The target is a DUF7716 domain-containing protein from Gammaproteobacteria, possibly just one domain of it. Its site is a largely acidic surface of helices, strands and loops, interspersed with aromatic side chains.

Target sequence: MTIDVLITLATVLLKIEDLPWEYALYIPAAEATWSEDMKCMVLDPEETDDPDDDPDVAKVNCLKYALTISDVQDIVENANAQKKNIDSKVLLDAIKYYYDNGAFITLS

The starting binder is a nanobody (VHH): EVKLVESGGGLVQPGGSLRLSCAASGFTVSDAIMGWYRQTPGKQRDLVADILASGRTYYGDSVKGRFTISRDNTKNTVYLQMNSLKPEDTAVYYCARRENIGGTRRKYWGQGTQVTVSS

Co-folded model of the target and the binder:
Amino acid sequence: MTIDVLITLATVLLKIEDLPWEYALYIPAAEATWSEDMKCMVLDPEETDDPDDDPDVAKVNCLKYALTISDVQDIVENANAQKKNIDSKVLLDAIKYYYDNGAFITLS
Amino acid sequence: EVKLVESGGGLVQPGGSLRLSCAASGFTVSDAIMGWYRQTPGKQRDLVADILASGRTYYGDSVKGRFTISRDNTKNTVYLQMNSLKPEDTAVYYCARRENIGGTRRKYWGQGTQVTVSS
């Protein structure tokens, strides 16, 4: 069970291609530093263009909208195209960079 | 300035085909998340198709298998090929660029192009 429940970011990344692409990743509202153990949710963002309209379960759990699942799938695909055998720490860095910058990280 | 101009709409019979174009300026389409939305009067704009920066594509259930989103990076243009059109596909179709930086979501819209599917 991977949607509508608190799970780690590591679990999201492990299952990323099996998650519904139209859903979104919700992360701790106060978290400045991301980690693989960070508790997050995969929730339906309710097809709204209003940036202030988070699901109630996200608000109750002090979570905020981060990226769509399709965005995360895109980031992982880009990272894998740059380097073989990318570990989850490198994927975490790629996702955080994209979240902060709206652009893919360059992997050396 | 981000600018999106849709074209290619029109009147077509059920079962027919149309190709919509979205000419973009002020940014490079291959670096962006681009999509097509459609809207009937009195309703919200519904996602039809997305093409992401990597080239991955996603489709709404009602159009999957009938519509194809693509892009031509040399023309900075996004396309929507619409086949097997049905009357329920009648709508104004909008090209969009989706942006999300630090969780702040924005969409940039074109003016739209009317598609009417009618016998």

Numbering is sequential along each chain. The binder's CDR2 loop lies against the target helix carrying S70, Q73, D74 and E77, while CDR3 reaches target Y65, A66 and Y99. Each candidate adds binder mutations to the best design so far. All structures and binding effects described here, however plausible, are predictions rather than measurements.

## Candidate 1: S54R + G103I

Binder S54 hydrogen-bonds to target D74, and G103 in CDR3 grazes target Y65, A66 and Y99. Predicted affinity falls sharply. No reliable binding pose emerges, perhaps because one or both positions lack room for a large side chain.

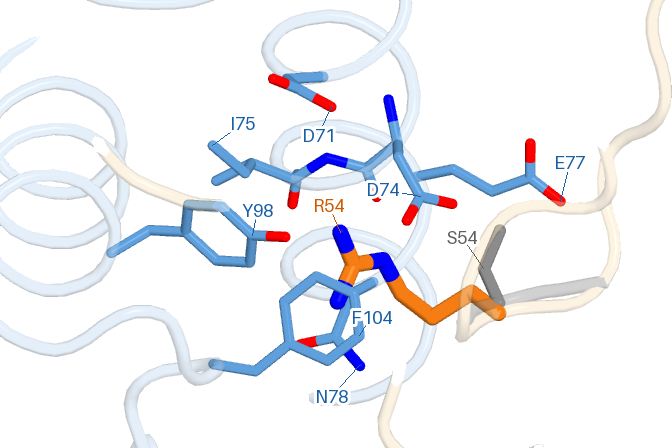
S54R laid onto the earlier design's pose, with the old side chain gray, the new one orange, and target residues including D74, N78 and F104 blue. Each close-up shows one of several predicted models, with close polar atoms joined by dashes; the description keeps to bonds found in a majority of the models.

## Candidate 2: R56A

R56 in CDR2 forms salt bridges with target E17 and E77 and hydrogen-bonds to Q73. The candidate is a far poorer predicted binder, with no convincing placement. Alanine offers neither reach nor positive charge, which these glutamates probably require.

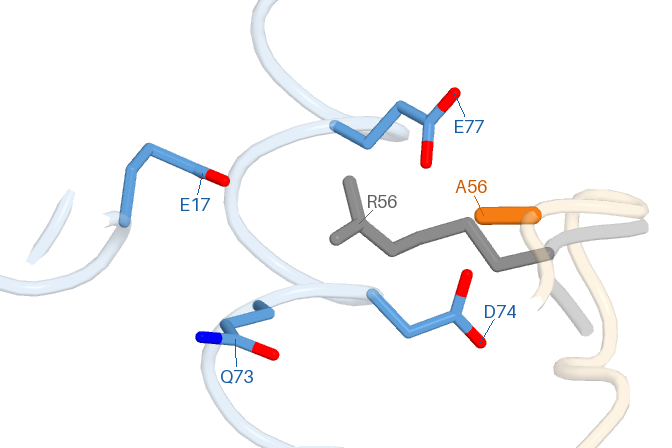
R56A beside target E17, Q73 and E77.

## Candidate 3: K107Q

K107 in CDR3 has no lasting contact with the target. The candidate comes out behind in the prediction. Glutamine makes no steady contact either, so direct interactions do not explain the loss.

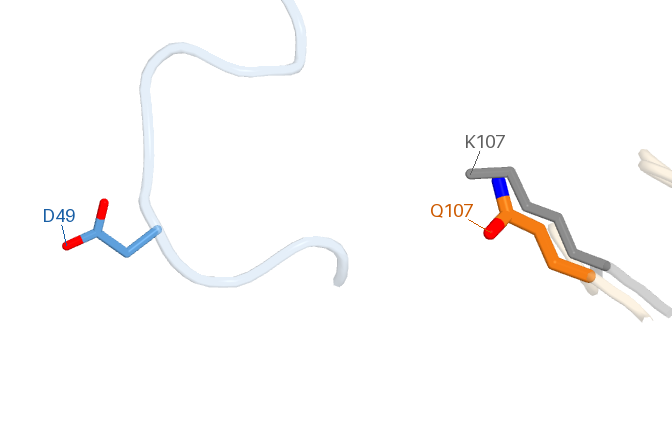
K107Q with target D49.

## Candidate 4: N100E + R105I

In CDR3, N100 hydrogen-bonds to the target's A66 backbone, while R105 pairs with target D54, rests on Y65 and bonds to the P51 backbone. The candidate is far inferior by the score, and its pose is uncertain. Both mutations make the loop more negative, which plausibly suits an acidic surface poorly.

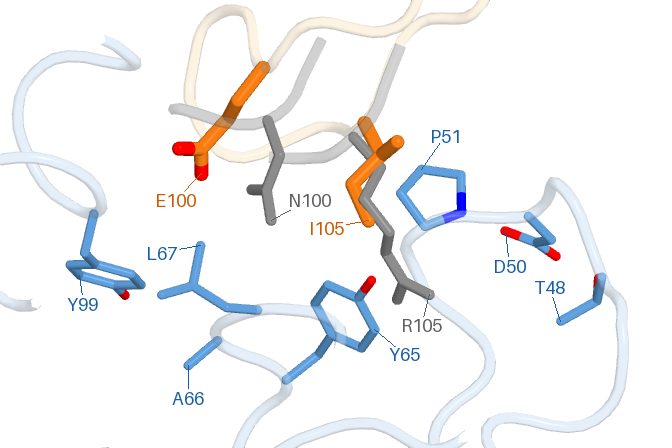
N100E + R105I laid onto the earlier design's pose, with target P51, Y65 and A66.

## Candidate 5: R56T

Threonine replaces the binder arginine that spans target E17, Q73 and E77. Predicted affinity falls steeply, and no dependable complex is modelled. A short, neutral hydroxyl side chain apparently cannot stand in for the salt bridges.

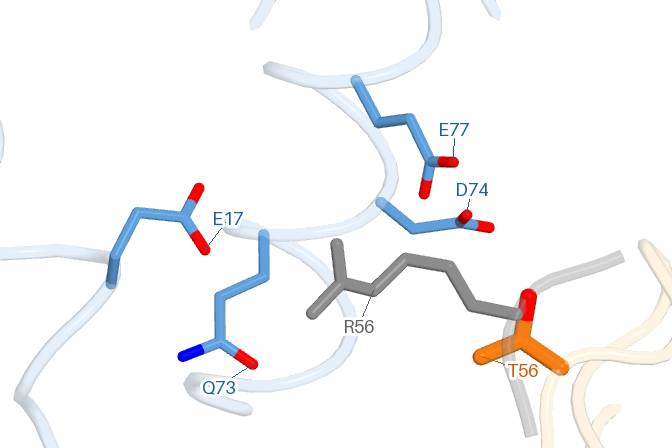
R56T with target E17, Q73 and E77.

## Candidate 6: L52I

L52 in CDR2 lies against target S70 and D74. Its isomer comes out far behind in the prediction. Isoleucine keeps the D74 contact but loses S70, suggesting that branching next to the backbone fits poorly against this helix.

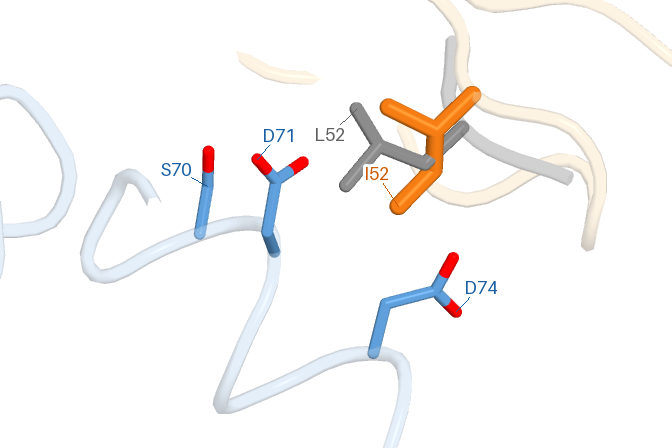
L52I beside target S70, D71 and D74.

## Candidate 7: R105L + K107Q

Binder R105 engages target P51, D54 and Y65, whereas K107 has no steady partner. This is a much poorer predicted binder, without a trustworthy pose. K107Q alone costs less, so losing the arginine's charge and hydrogen bonding probably adds to the damage.

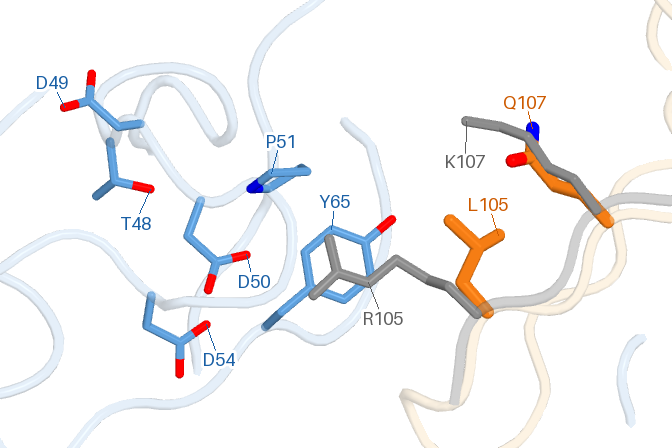
R105L + K107Q with target D49, P51, D54 and Y65.

## Candidate 8: L52M

Methionine replaces the binder leucine resting on target S70 and D74. Predicted affinity rises, and M52 is carried forward. It keeps these contacts, although binder R105 loses its salt bridge to target D54. A flexible, unbranched chain may settle more comfortably against the helix.

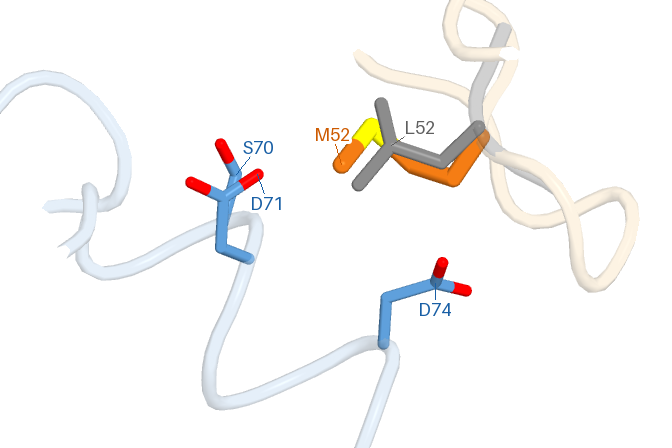
L52M beside target S70, D71 and D74.

## Candidate 9: Y58N + R98Y

Y58 in CDR2 leans on target W21 and S70 and hydrogen-bonds to Q73. R98 in CDR3 bonds to target S70 and pairs with D71. The candidate is greatly inferior by the score. Asparagine retains only target W21, and the new tyrosine bonds to target Y65 instead. Both positions release the helix, which likely explains the drop.

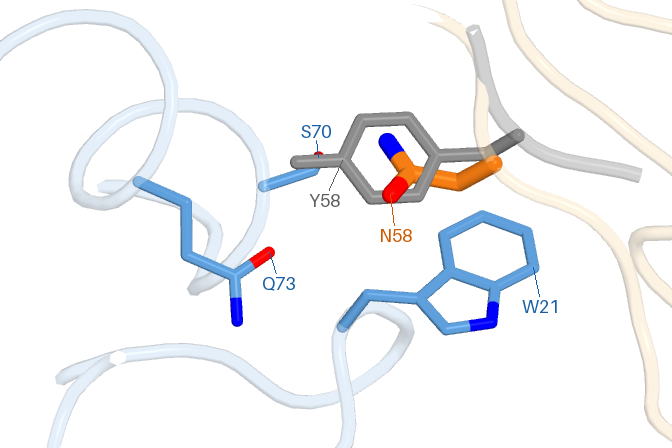
Y58N with target W21, S70 and Q73.

## Candidate 10: R56H + G103N

Binder R56 bridges target E17 and E77, while binder G103 skims target Y65, A66 and Y99. The pair comes out far behind in the prediction, with no clear pose. Histidine, shorter and mostly neutral, probably cannot sustain the bridges, though its effect is not isolated.

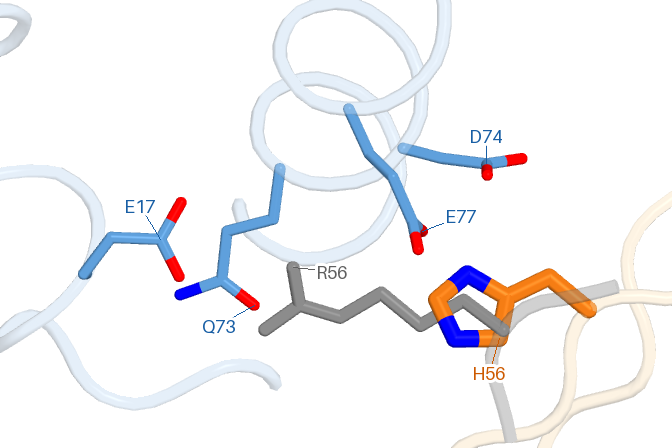
R56H with target E17, Q73 and E77.

## Candidate 11: Y58F + N100G

Binder Y58 contacts target W21, S70 and Q73, and binder N100 bonds to the target's A66 backbone. The result is a poorer predicted binder. Phenylalanine preserves the ring packing but lacks the hydroxyl for Q73, and glycine gives up the A66 bond. Either loss could matter.

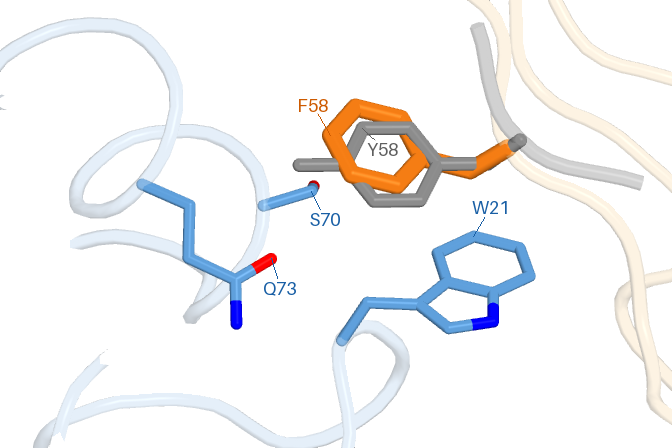
Y58F with target W21, S70 and Q73.

## Candidate 12: A53L + I101Q

A53 in CDR2 touches target F104 and bonds through its backbone to D74, while I101 in CDR3 rests on target N101. The candidate is superior by the score, and both mutations are kept. Leucine additionally reaches target Y98, and glutamine hydrogen-bonds to the target's D100 backbone. Fuller hydrophobic packing, a better polar match, or both may be responsible.

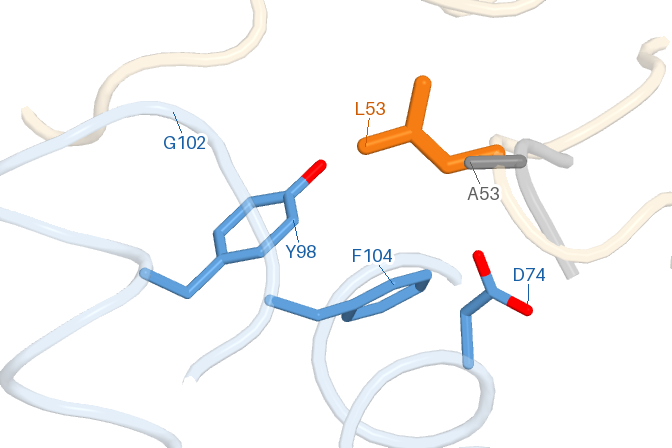
A53L among target D74, Y98 and F104.

## Candidate 13: R56Y

Binder R56 still pairs with target E17 and E77. With tyrosine, predicted affinity falls a long way. The ring lies against E77 but forms no salt bridge, suggesting that bulk cannot replace charge.

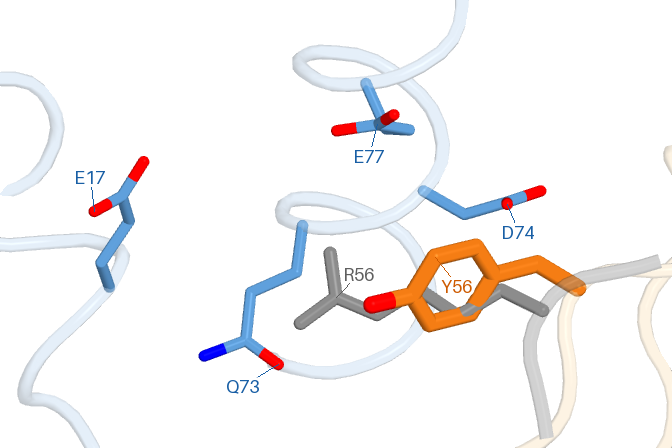
R56Y with target E17, Q73 and E77.

## Candidate 14: L53W + T104D

Binder L53 contacts target Y98, F104 and D74, and T104 in CDR3 brushes target Y65. This is a far poorer predicted binder. Tryptophan covers target Y98, A103 and F104 but loses the backbone bond to D74, while aspartate gains no contact. Crowding or the added negative charge may be to blame.

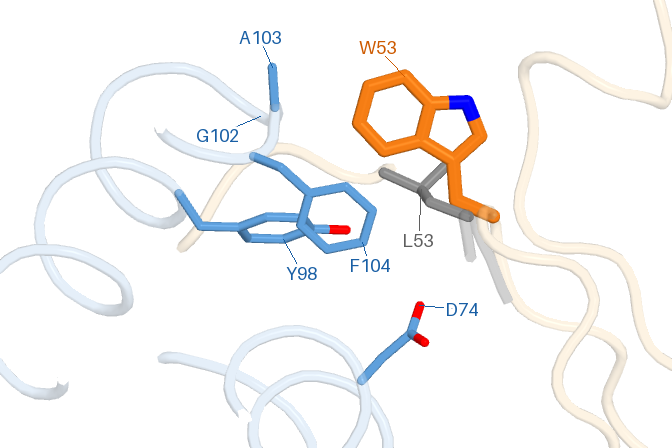
L53W among target D74, Y98, A103 and F104.

## Candidate 15: L53V + G102D

Binder L53 sits against target Y98 and F104, and G102 in CDR3 bonds backbone to backbone with target Y99. The candidate comes out far behind in the prediction. Valine merely grazes target D74 and loses the aromatic contacts. Aspartate keeps the Y99 bond, but its charge may also be unwelcome.

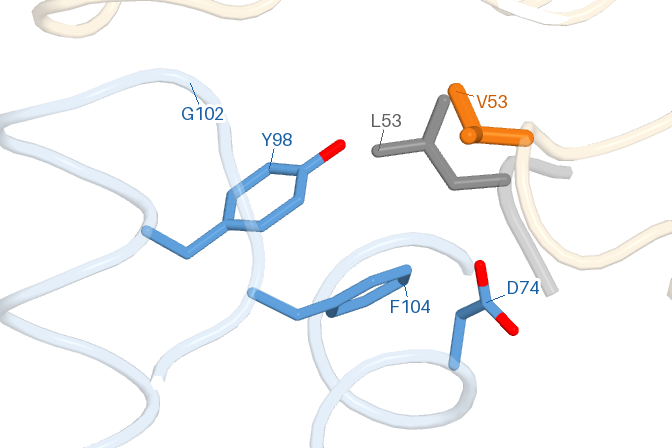
L53V with target D74, Y98 and F104.

## Candidate 16: L53F + G102W

Aromatic residues replace binder L53, which contacts target D74, Y98 and F104, and binder G102, the backbone partner of target Y99. The candidate is far inferior by the score. Those contacts survive and tryptophan adds more, so they do not explain the result. Binder G103 loses its backbone bond to target A66, possibly reflecting a distorted loop.

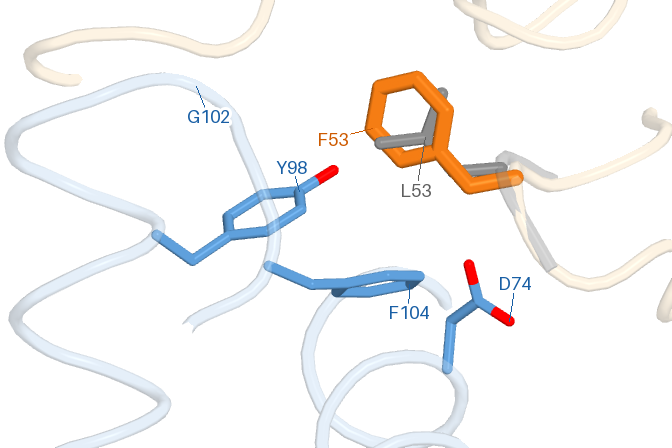
L53F with target D74, Y98 and F104.

## Candidate 17: I33R + S54T

I33 in CDR1 only brushes target D71 and Y98, while binder S54 bonds to target D74 and touches F104. Predicted affinity rises, and both mutations join the best design so far. Arginine forms a salt bridge with target D71 and hydrogen-bonds to T68 and S70. Threonine keeps serine's bonds and adds packing against target D74 and N78. The new charge pairing and the extra methyl group could each contribute.

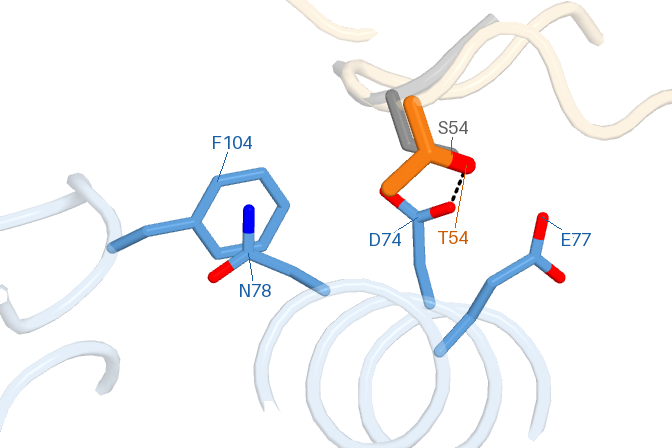
S54T among target D74, N78 and F104.

## Candidate 18: Q101L + K107Y

Binder Q101 bonds to the target's D100 backbone, and binder K107 now pairs with target E47. Predicted affinity is essentially unchanged, and neither mutation is kept. Leucine rests on target N101, and tyrosine finds no steady partner. Regained hydrogen bonds to target A66 and Y99 may offset the losses.

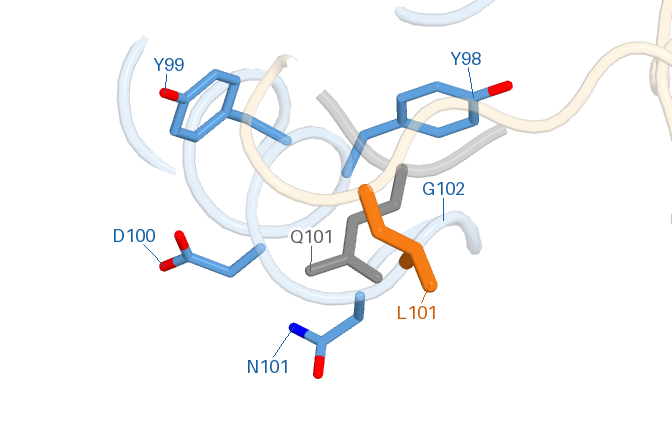
Q101L with target Y99, D100 and N101.

## The resulting design and what the target wants

The overall best is candidate 17, carrying I33R + L52M + A53L + S54T + I101Q. It is a far better predicted binder than the starting design, with a confidently modelled interface.

Final sequence: EVKLVESGGGLVQPGGSLRLSCAASGFTVSDARMGWYRQTPGKQRDLVADIMLTGRTYYGDSVKGRFTISRDNTKNTVYLQMNSLKPEDTAVYYCARRENQGGTRRKYWGQGTQVTVSS

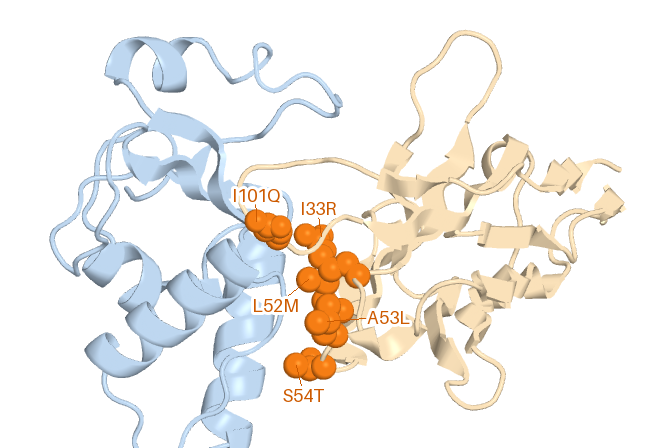
The whole final complex, with the target pale blue, the binder pale orange and side chains that differ from the start as orange spheres.

The predictions favor long, positive side chains facing the target's acids. Binder R56, between target E17 and E77, is the clearest case, since every replacement tried fares far worse. Binder R105 and K107 meet target D54 and E47, respectively, and binder R33 pairs with target D71, originally the partner of binder R98.

Along CDR2, they favor a close fit: unbranched methionine at 52, medium-sized leucine at 53 against target F104, a small hydroxyl residue at 54 for target D74, and tyrosine at 58 for target W21 and Q73. In CDR3, position 101 appears more tolerant, while the glycines at 102 and 103 bond through their backbones to target Y99 and A66.

The predictions disfavor removing the interface arginines or placing isoleucine at 52. Judging only from paired mutations, they also argue against valine or aromatics at 53, larger residues in place of those glycines, and new negative charge in CDR3.